# Designing a minibinder for a polymerase beta nucleotidyltransferase domain

The target is a bacterial polymerase beta nucleotidyltransferase domain-containing protein.

Target sequence: MMENKEIADIVAAYCAERPEIVACYLFGSQATGKARSDSDVDLGFLLKSDIPRSNYTDLSLEYFVRLSRMLRQDIHPLIMNSAGELVLEQIFRKGMSIYGGDSFDCAYFRMVQTVQIAEFSPLRKLTEDSFLARLKEKYNG

Starting binder sequence: MSEEEEERRARRDVEFYKIVYEALKQFKKVAKNGPKNRQEAAKTFRKEMTRLYKVILERAHEIIEDGEEAEEIEELLEEIEEDLKED

Here is the predicted structure of the unmutated complex.
Amino acid sequence: MMENKEIADIVAAYCAERPEIVACYLFGSQATGKARSDSDVDLGFLLKSDIPRSNYTDLSLEYFVRLSRMLRQDIHPLIMNSAGELVLEQIFRKGMSIYGGDSFDCAYFRMVQTVQIAEFSPLRKLTEDSFLARLKEKYNG
Amino acid sequence: MSEEEEERRARRDVEFYKIVYEALKQFKKVAKNGPKNRQEAAKTFRKEMTRLYKVILERAHEIIEDGEEAEEIEELLEEIEEDLKED
């Protein structure tokens, strides 16, 4: 049972040797402190934008093989560039930055994605409908 | 909609958009370190989204008039105004 700091150190060293990796986050049960001894280590990888999406499967497999061996635990790699809104929100809200979180590309990705998540939120949609209703009353009255 | 229900929605809006604002602040810290050809568009995008959050907070403040929550909104608005002046 490896502590989050030890996981982070090993993963960060691996990421530093990989030129395609912009950033990496620990998320899921390991990040929230709810991990069981048999839990996978959930790792989100942000790749450079010029890496073709067709490479993601091969890269994910390589990260799985190398990091599972180094950590002596199974890891679950996620390519953040193509991840869904729910898992990205979990990563940014509750995840732990392991590598590259202060980089321009990571901060830009985070900013754009959180704005996009907010634009499609049911709460935002409801607020916009109320705003539009007030505008209609103002101009029609 | 009841006044109580309207206040609950305002609180949810403030809390929901805090995640966005934290991302906007994080980007500001590193914006000048990026590639020159990307900096201006990205800074413009950040500034416009910060202004949107300001509008959301101002509307919430009209509904949440008093107490610790109103004071927190006032502090956020001051921070945002300082942020926008620096750009």

All structures and binding effects here are computational predictions, not experimental measurements.

## Glutamine 26 to histidine, phenylalanine 45 to asparagine

True or false: these substitutions in the starting binder change predicted binding very little. False; it deteriorates sharply.

The binder's Gln26 hydrogen-bonds to the target's Asp102, and its Phe45 rests on the target's Met111, Val112 and Val115. The variant cannot be placed reliably. Small, polar asparagine seems ill suited to that oily patch, though histidine may share the blame. Neither is kept.

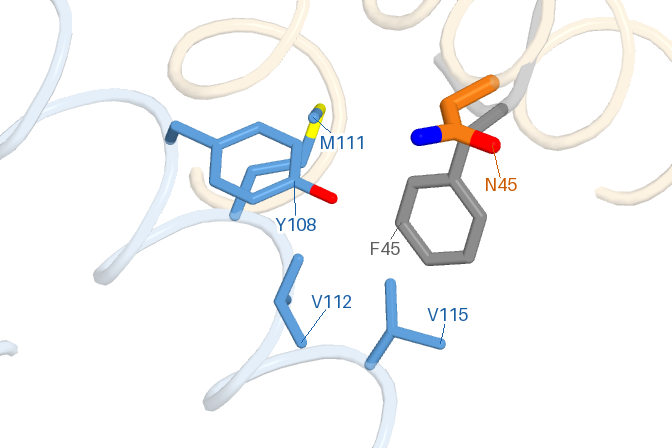
Phenylalanine 45 to asparagine, overlaid on the earlier pose near Tyr108, Met111, Val112 and Val115, with the old side chain gray, the new orange and target residues blue. In every panel, a dashed line is a polar contact in that particular model; the text goes by what most predictions agree on, which may be fewer bonds.

## Arginine 9 to valine, aspartate 13 to glutamine, isoleucine 19 to leucine

Is predicted binding lower or higher after this step? Higher.

Where Ile19 met only the target's Arg93, leucine also reaches Phe92 and Thr114. Its different branching may fit this surface better. Val9 gives up arginine's contact with the target's Leu126, and Gln13 loses aspartate's faint touch on Thr127. Leucine's share of the gain is not isolated, and all three substitutions enter the best design so far.

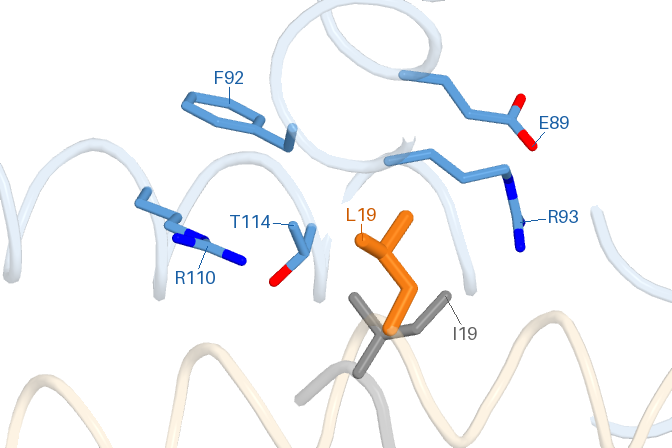
Isoleucine 19 to leucine, beside the target's Phe92, Arg93 and Thr114.

## Glutamate 15 to tyrosine, valine 30 to asparagine

What happens to binding when the binder carries this pair? It is predicted to fall steeply.

Glu15 grazes the target's Arg93, and Val30 leans on the target's Asp102. Losing a negative charge near arginine could hurt, as could making position 30 polar, but no dependable pose emerges to tell. Both are dropped.

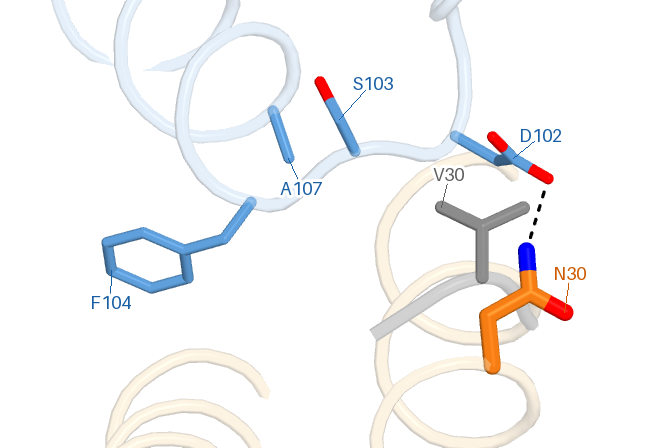
Valine 30 to asparagine, near the target's Asp102, Phe104 and Ala107.

## Glutamine 26 to glutamate, arginine 38 to asparagine, glutamate 48 to lysine

True or false: compared with the best design so far, modelled binding hardly moves. False; it weakens greatly, and the variant is discarded.

Gln26 hydrogen-bonds to the backbone of the target's Gly101, Arg38 lies against the target's Phe104 and forms a salt bridge with Asp105, and Glu48 has no lasting contact. The new pose is uncertain. Asparagine cannot form that bridge, and glutamate brings negative charge toward an acidic loop, so either could be costly.

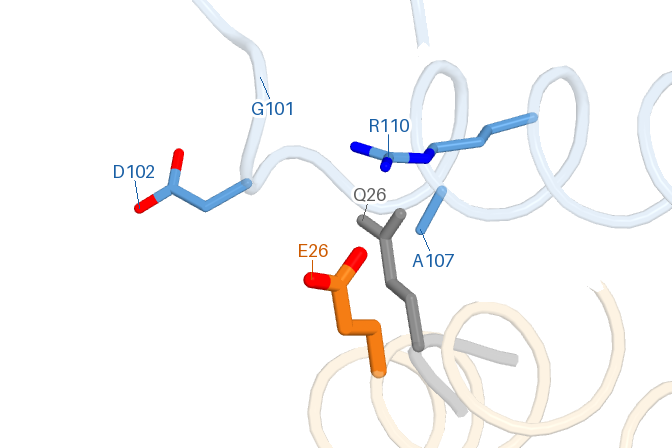
Glutamine 26 to glutamate, near the target's Gly101, Asp102 and Arg110.

## Tyrosine 17 to phenylalanine, phenylalanine 27 to tyrosine, glutamate 48 to aspartate

Does expected binding end up lower or higher? Much lower, so none is retained.

Tyr27 keeps phenylalanine's target partners, Phe104, Ala107, Tyr108 and Met111. Phe17 loses tyrosine's light touch on the target's Ala118 and Arg124, while Asp48 gains bonds to Lys138 and Tyr139. These contacts do not explain the drop, although a hydroxyl at position 27 may be unwelcome among largely nonpolar neighbours.

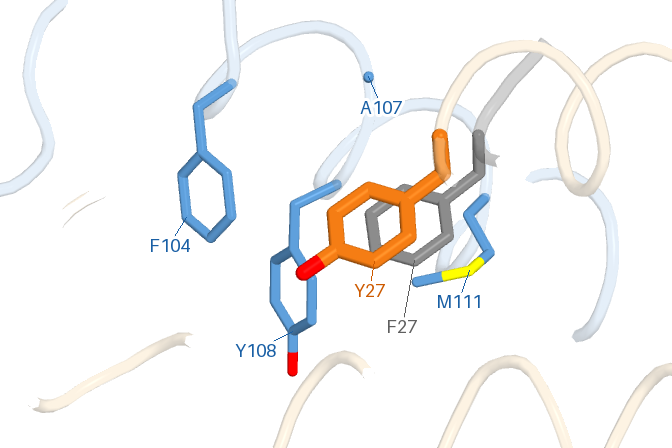
Phenylalanine 27 to tyrosine, among the target's Phe104, Ala107, Tyr108 and Met111.

## Valine 30 to tyrosine, threonine 44 to aspartate

What do these substitutions do to binding? The prediction is that it deteriorates, and they are left behind.

Tyr30 adds the target's Ala107 to valine's contact with Asp102, while position 44 stays off the interface. However, the binder's Pro35, Ala42 and Phe45 lose contact with the target's Phe104, Tyr108 and Val115, respectively. The large ring may gain locally while unsettling its surroundings.

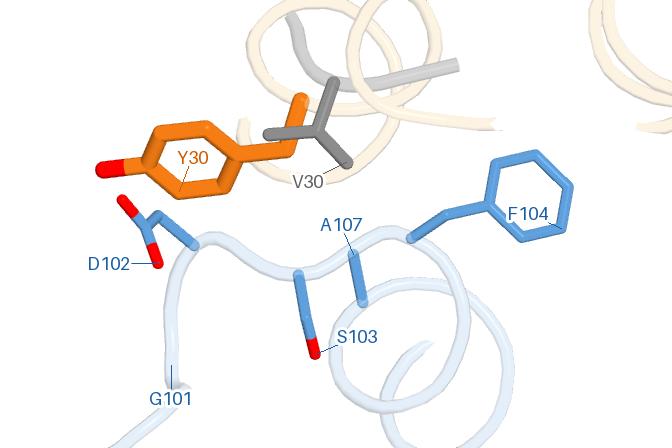
Valine 30 to tyrosine, near the target's Asp102, Phe104 and Ala107.

## Glutamate 6 to leucine, glutamate 48 to lysine

True or false: this pair leaves predicted binding nearly unchanged. False; it improves.

Glu6 had no stable partner, whereas leucine settles against the target's Ser130 and Arg134, perhaps using the nonpolar stem of the arginine. Position 48 makes no lasting contact either way. The binder's Gln13 also gains a hydrogen bond to the target's Thr127. Both substitutions join the best design so far.

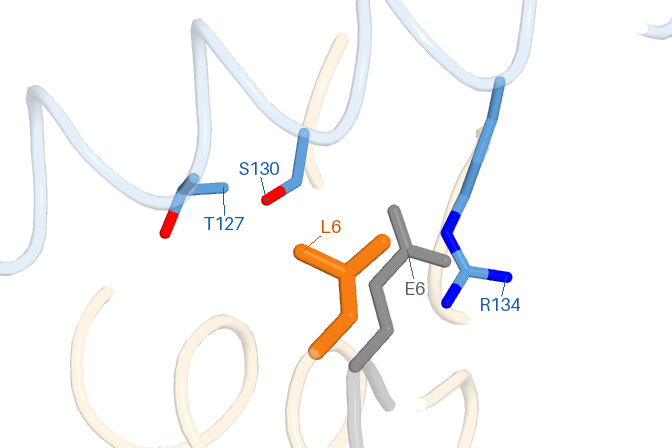
Glutamate 6 to leucine, near the target's Ser130 and Arg134, with the old binder overlaid on the new pose.

## Phenylalanine 16 to tryptophan, phenylalanine 27 to valine, valine 30 to aspartate

Is computed binding lower or higher with these three? Far lower, and they are set aside.

Phe16 sits against the target's Glu89, Ile117 and Ala118, where tryptophan may be too bulky. Valine probably cannot fill the space Phe27 occupies between the target's Phe104 and Met111, and Asp30 would face the like-charged Asp102. Without a trustworthy pose, these remain possibilities.

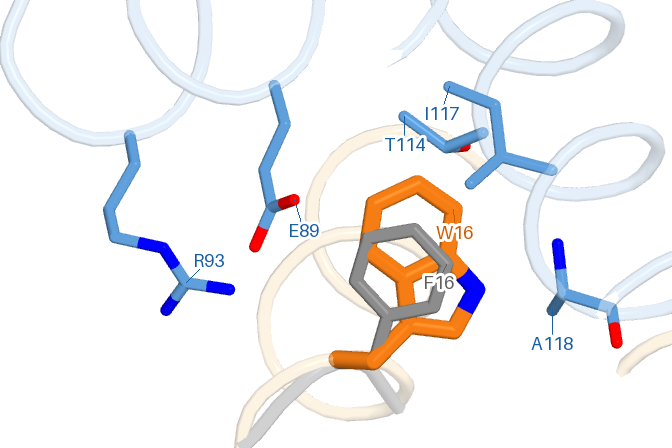
Phenylalanine 16 to tryptophan, overlaid on the earlier pose near the target's Glu89, Ile117 and Ala118.

## Glutamate 22 to aspartate, phenylalanine 27 to tyrosine, arginine 59 to tyrosine

How does binding respond to this combination? It is expected to decline sharply, so nothing carries forward.

Beforehand, Glu22 brushes the target's Arg110, Arg59 rests on Phe131, and Phe27 fills its nonpolar site. Afterward the binder has no convincing placement. Tyr27 again accompanies a large loss, suggesting a preference for phenylalanine without isolating it.

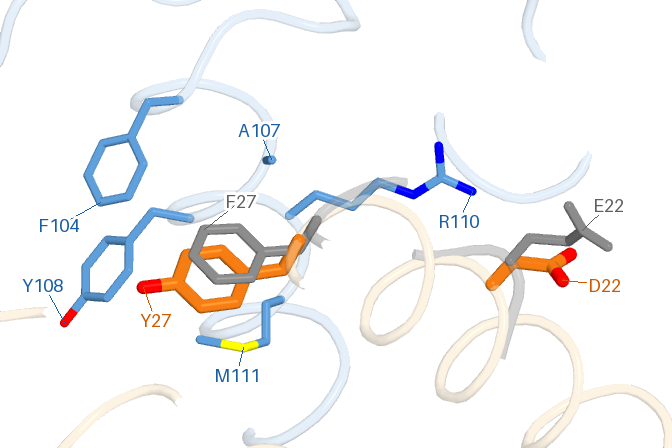
Phenylalanine 27 to tyrosine and glutamate 22 to aspartate, near the target's Phe104, Tyr108, Arg110 and Met111.

## Arginine 12 to threonine, leucine 19 to asparagine, valine 20 to isoleucine

True or false: this step makes little difference to modelled binding. False; it becomes much weaker, and the step is rejected.

Thr12 loses arginine's contact with the target's Leu123. Asn19 keeps the target's Arg93 but loses Phe92, plausibly because an amide is a poorer partner for that ring than leucine. Ile20 reaches the target's Ala118 as well as Thr114, yet the binder's Gln13 and Gln26 both lose hydrogen bonds.

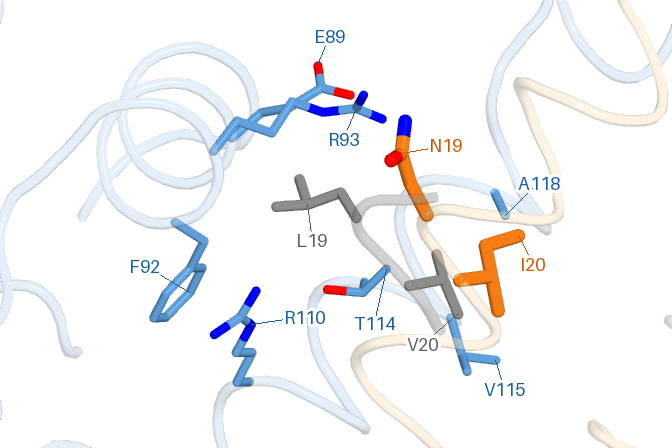
Leucine 19 to asparagine and valine 20 to isoleucine, near the target's Phe92, Arg93, Thr114 and Ala118.

## Valine 30 to leucine, arginine 38 to glutamate, methionine 49 to aspartate

Would you expect lower or higher binding here? The prediction is far lower, with no reliable pose, and all three are dropped.

Glu38 replaces the salt bridge to the target's Asp105 with likely repulsion. Asp49 puts a charge where methionine covered the target's hydrophobic Val115. These liabilities obscure whether leucine could replace Val30 against the target's Asp102.

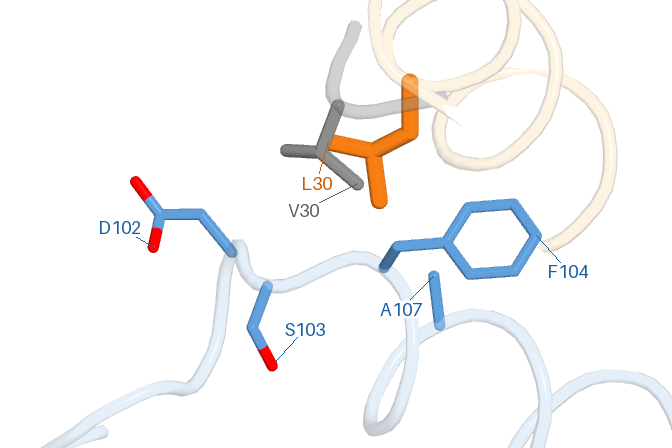
Valine 30 to leucine, near the target's Asp102, Phe104 and Ala107.

## Alanine 10 to leucine, valine 20 to alanine, lysine 29 to arginine

What becomes of binding with these substitutions? It is predicted to improve.

Leu10 rests on the target's Thr127, which alanine only skimmed. Arg29 forms a salt bridge with the target's Asp102, where lysine had no steady partner. Although smaller than valine, Ala20 touches the target's Val115 as well as Thr114, perhaps letting the helices sit closer. Any could contribute, and all enter the best design so far.

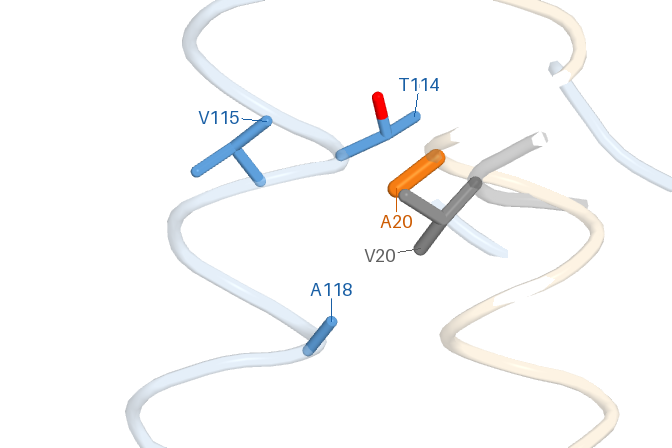
Valine 20 to alanine, beside the target's Thr114, Val115 and Ala118.

## Glutamate 3 to lysine, valine 55 to lysine

True or false: computed binding stays close to that of the best design so far. False; it falls a long way, and this variant is discarded.

Glu3 lightly touches the target's Arg134, while Lys3 has no stable contact, nor does either residue at position 55. The binder's Met1 and Val9 lose the target's Leu126. Reversing a charge near arginine might disturb this end of the helix, but the contacts hardly explain so large a loss.

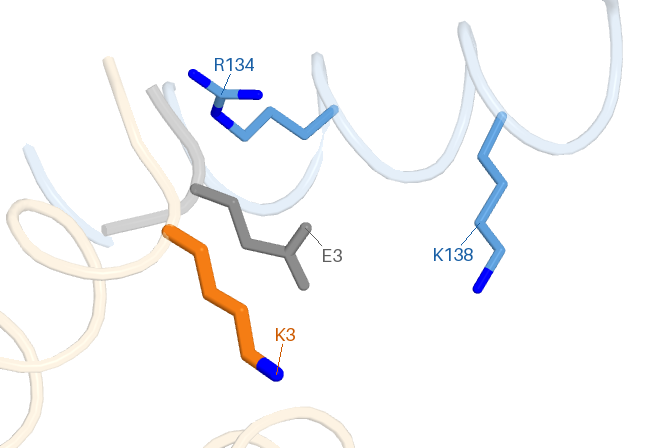
Glutamate 3 to lysine, near the target's Arg134 and Lys138.

## Phenylalanine 16 to leucine, glutamate 22 to alanine, valine 55 to lysine

Is modelled binding lower or higher after these changes? Higher, making this the best design so far.

Leu16 keeps the target's Glu89 and Ile117 but gives up phenylalanine's contacts with Ala118 and Ser121. Positions 22 and 55 have no steady partners before or after. The pose shifts, bringing the binder's Ala42 onto the target's Phe104, and its Phe45 onto Tyr108 and Val112. The smaller leucine may permit this reseating. Lys55 is evidently tolerated here, which points suspicion for the previous loss toward Lys3.

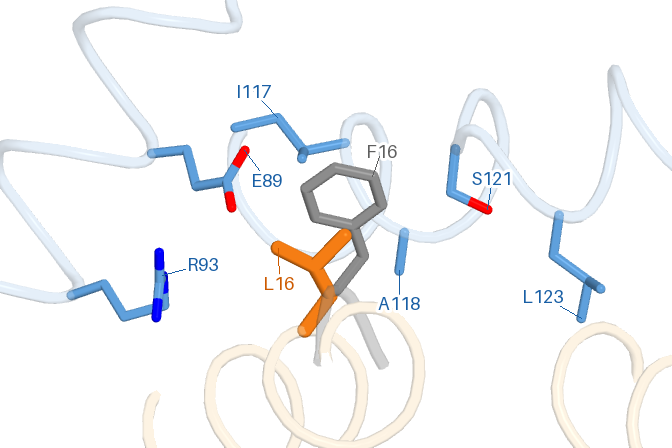
Phenylalanine 16 to leucine, near the target's Glu89, Ile117, Ala118 and Ser121.

## Lysine 36 to glutamate, methionine 49 to arginine, glutamate 62 to aspartate

What happens to binding with this set? It is expected to weaken, so the set is not kept.

Arg49 trades methionine's packing on the target's Met111 and Val115 for a salt bridge with Glu119. Position 36 stays out of contact, and Asp62 newly grazes the target's Phe131 and Lys138. The binder shifts, and its Ala42 and Phe45 lose the target's Phe104 and Tyr108. The new bridge seemingly cannot repay the lost nonpolar packing.

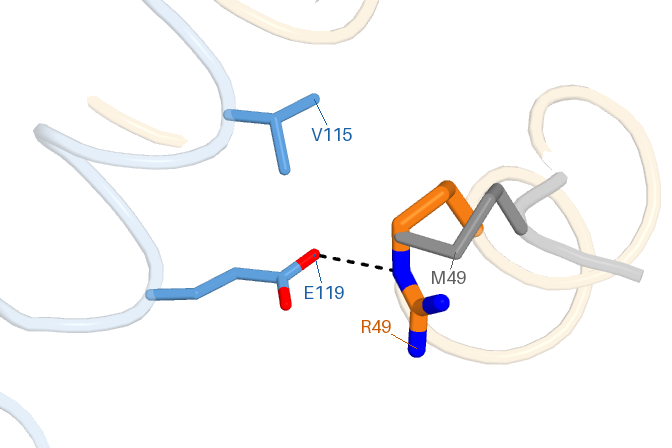
Methionine 49 to arginine, near the target's Val115 and Glu119, with the old binder overlaid on the new pose.

## Glutamate 3 to lysine, phenylalanine 45 to alanine, glutamate 62 to aspartate

True or false: predicted binding is largely unaffected. False; it deteriorates greatly, and none of these is adopted.

Ala45 loses the ring's contacts with the target's Tyr108, Met111 and Val112, probably leaving a gap. Lys3 just reaches the target's Tyr139, and position 62 has no stable partner. The missing ring is a natural suspect, but Lys3 has accompanied a large loss before.

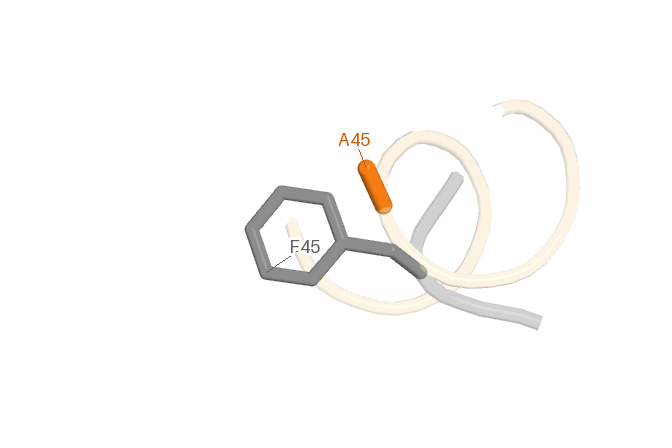
Phenylalanine 45 to alanine, with the old binder overlaid on the new pose and no target residue near enough to draw.

## Glutamate 15 to aspartate, phenylalanine 45 to tyrosine, leucine 52 to valine

Is computed binding lower or higher with these replacements? Neither; it is essentially the same, and the best design so far stands.

Asp15 preserves glutamate's salt bridge with the target's Arg93. Tyr45 keeps the target's Tyr108 while losing Met111 and Val112, and Val52 only skims Val115, where leucine packed. Retaining the charge and the aromatic ring may be enough.

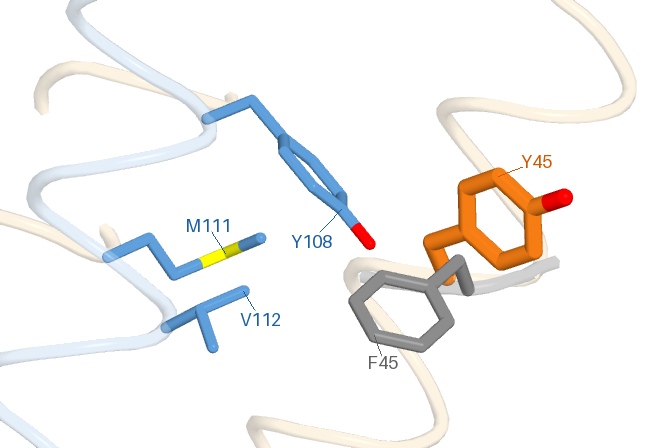
Phenylalanine 45 to tyrosine, beside the target's Tyr108, Met111 and Val112.

## Glutamate 3 to lysine, glutamate 58 to lysine

What do these charge reversals do to binding? It is predicted to decline, and both are dropped.

Neither position holds a steady contact before or after. Yet the pose shifts: the binder's Arg38 loses its bridge to the target's Asp105, and its Ala42 and Phe45 leave Phe104 and Tyr108. Longer-range repulsion from the target's basic residues is possible, but the direct contacts offer no explanation.

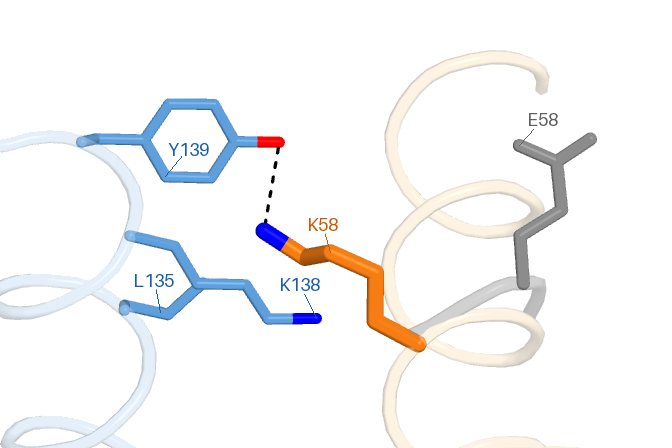
Glutamate 58 to lysine, near the target's Leu135, Lys138 and Tyr139, with the old binder overlaid on the new pose.

## What this target wants from a binder

The best design overall comes from the step that introduces Leu16, Ala22 and Lys55. It also carries Leu6, Val9, Leu10, Gln13, Leu19, Ala20, Arg29 and Lys48. Its predicted binding is far better than the starting binder's, and its interface is modelled with confidence.

Final binder sequence: MSEEELERVLRRQVELYKLAYAALKQFKRVAKNGPKNRQEAAKTFRKKMTRLYKKILERAHEIIEDGEEAEEIEELLEEIEEDLKED

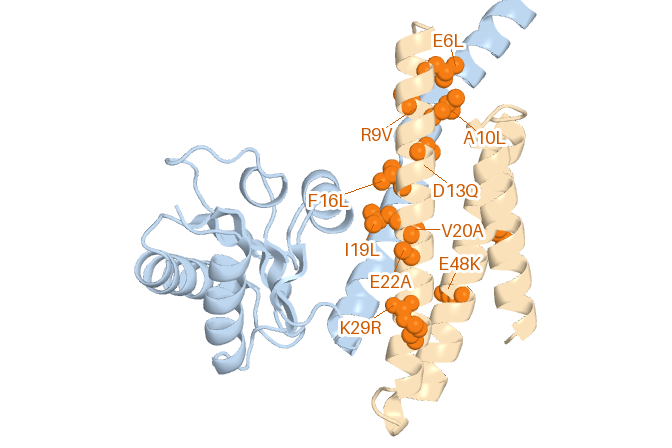
The final complex, with the target pale blue, the binder pale orange and side chains that differ from the start as orange spheres.

The predictions favor nonpolar cover for the target helix running from Phe104 to Ala118. The binder supplies Phe27 against Phe104, Ala107, Tyr108 and Met111, an aromatic ring at position 45 against Tyr108, and Met49 over Met111 and Val115. Moderate or small nonpolar side chains suit the neighbouring sites: leucine at binder positions 16 and 19, alanine at 20 and valine at 30.

Around this core, they favor complementary polar groups. The binder's Arg38 pairs with the target's Asp105, Arg12 with Glu89, and an acid at position 15 with Arg93. Its Gln26 hydrogen-bonds to the target's Gly101 and Asp102, and its Gln13 to Ser121 and the Leu123 backbone.

The predictions disfavor designs that replace Phe27, Val30, Gln26 or Arg38, remove the ring at 45, put a charge at 49, enlarge position 16 or 20, make 19 polar, or place lysine at 3. Because substitutions always come in groups here, each of these preferences is an inference from the combinations tried.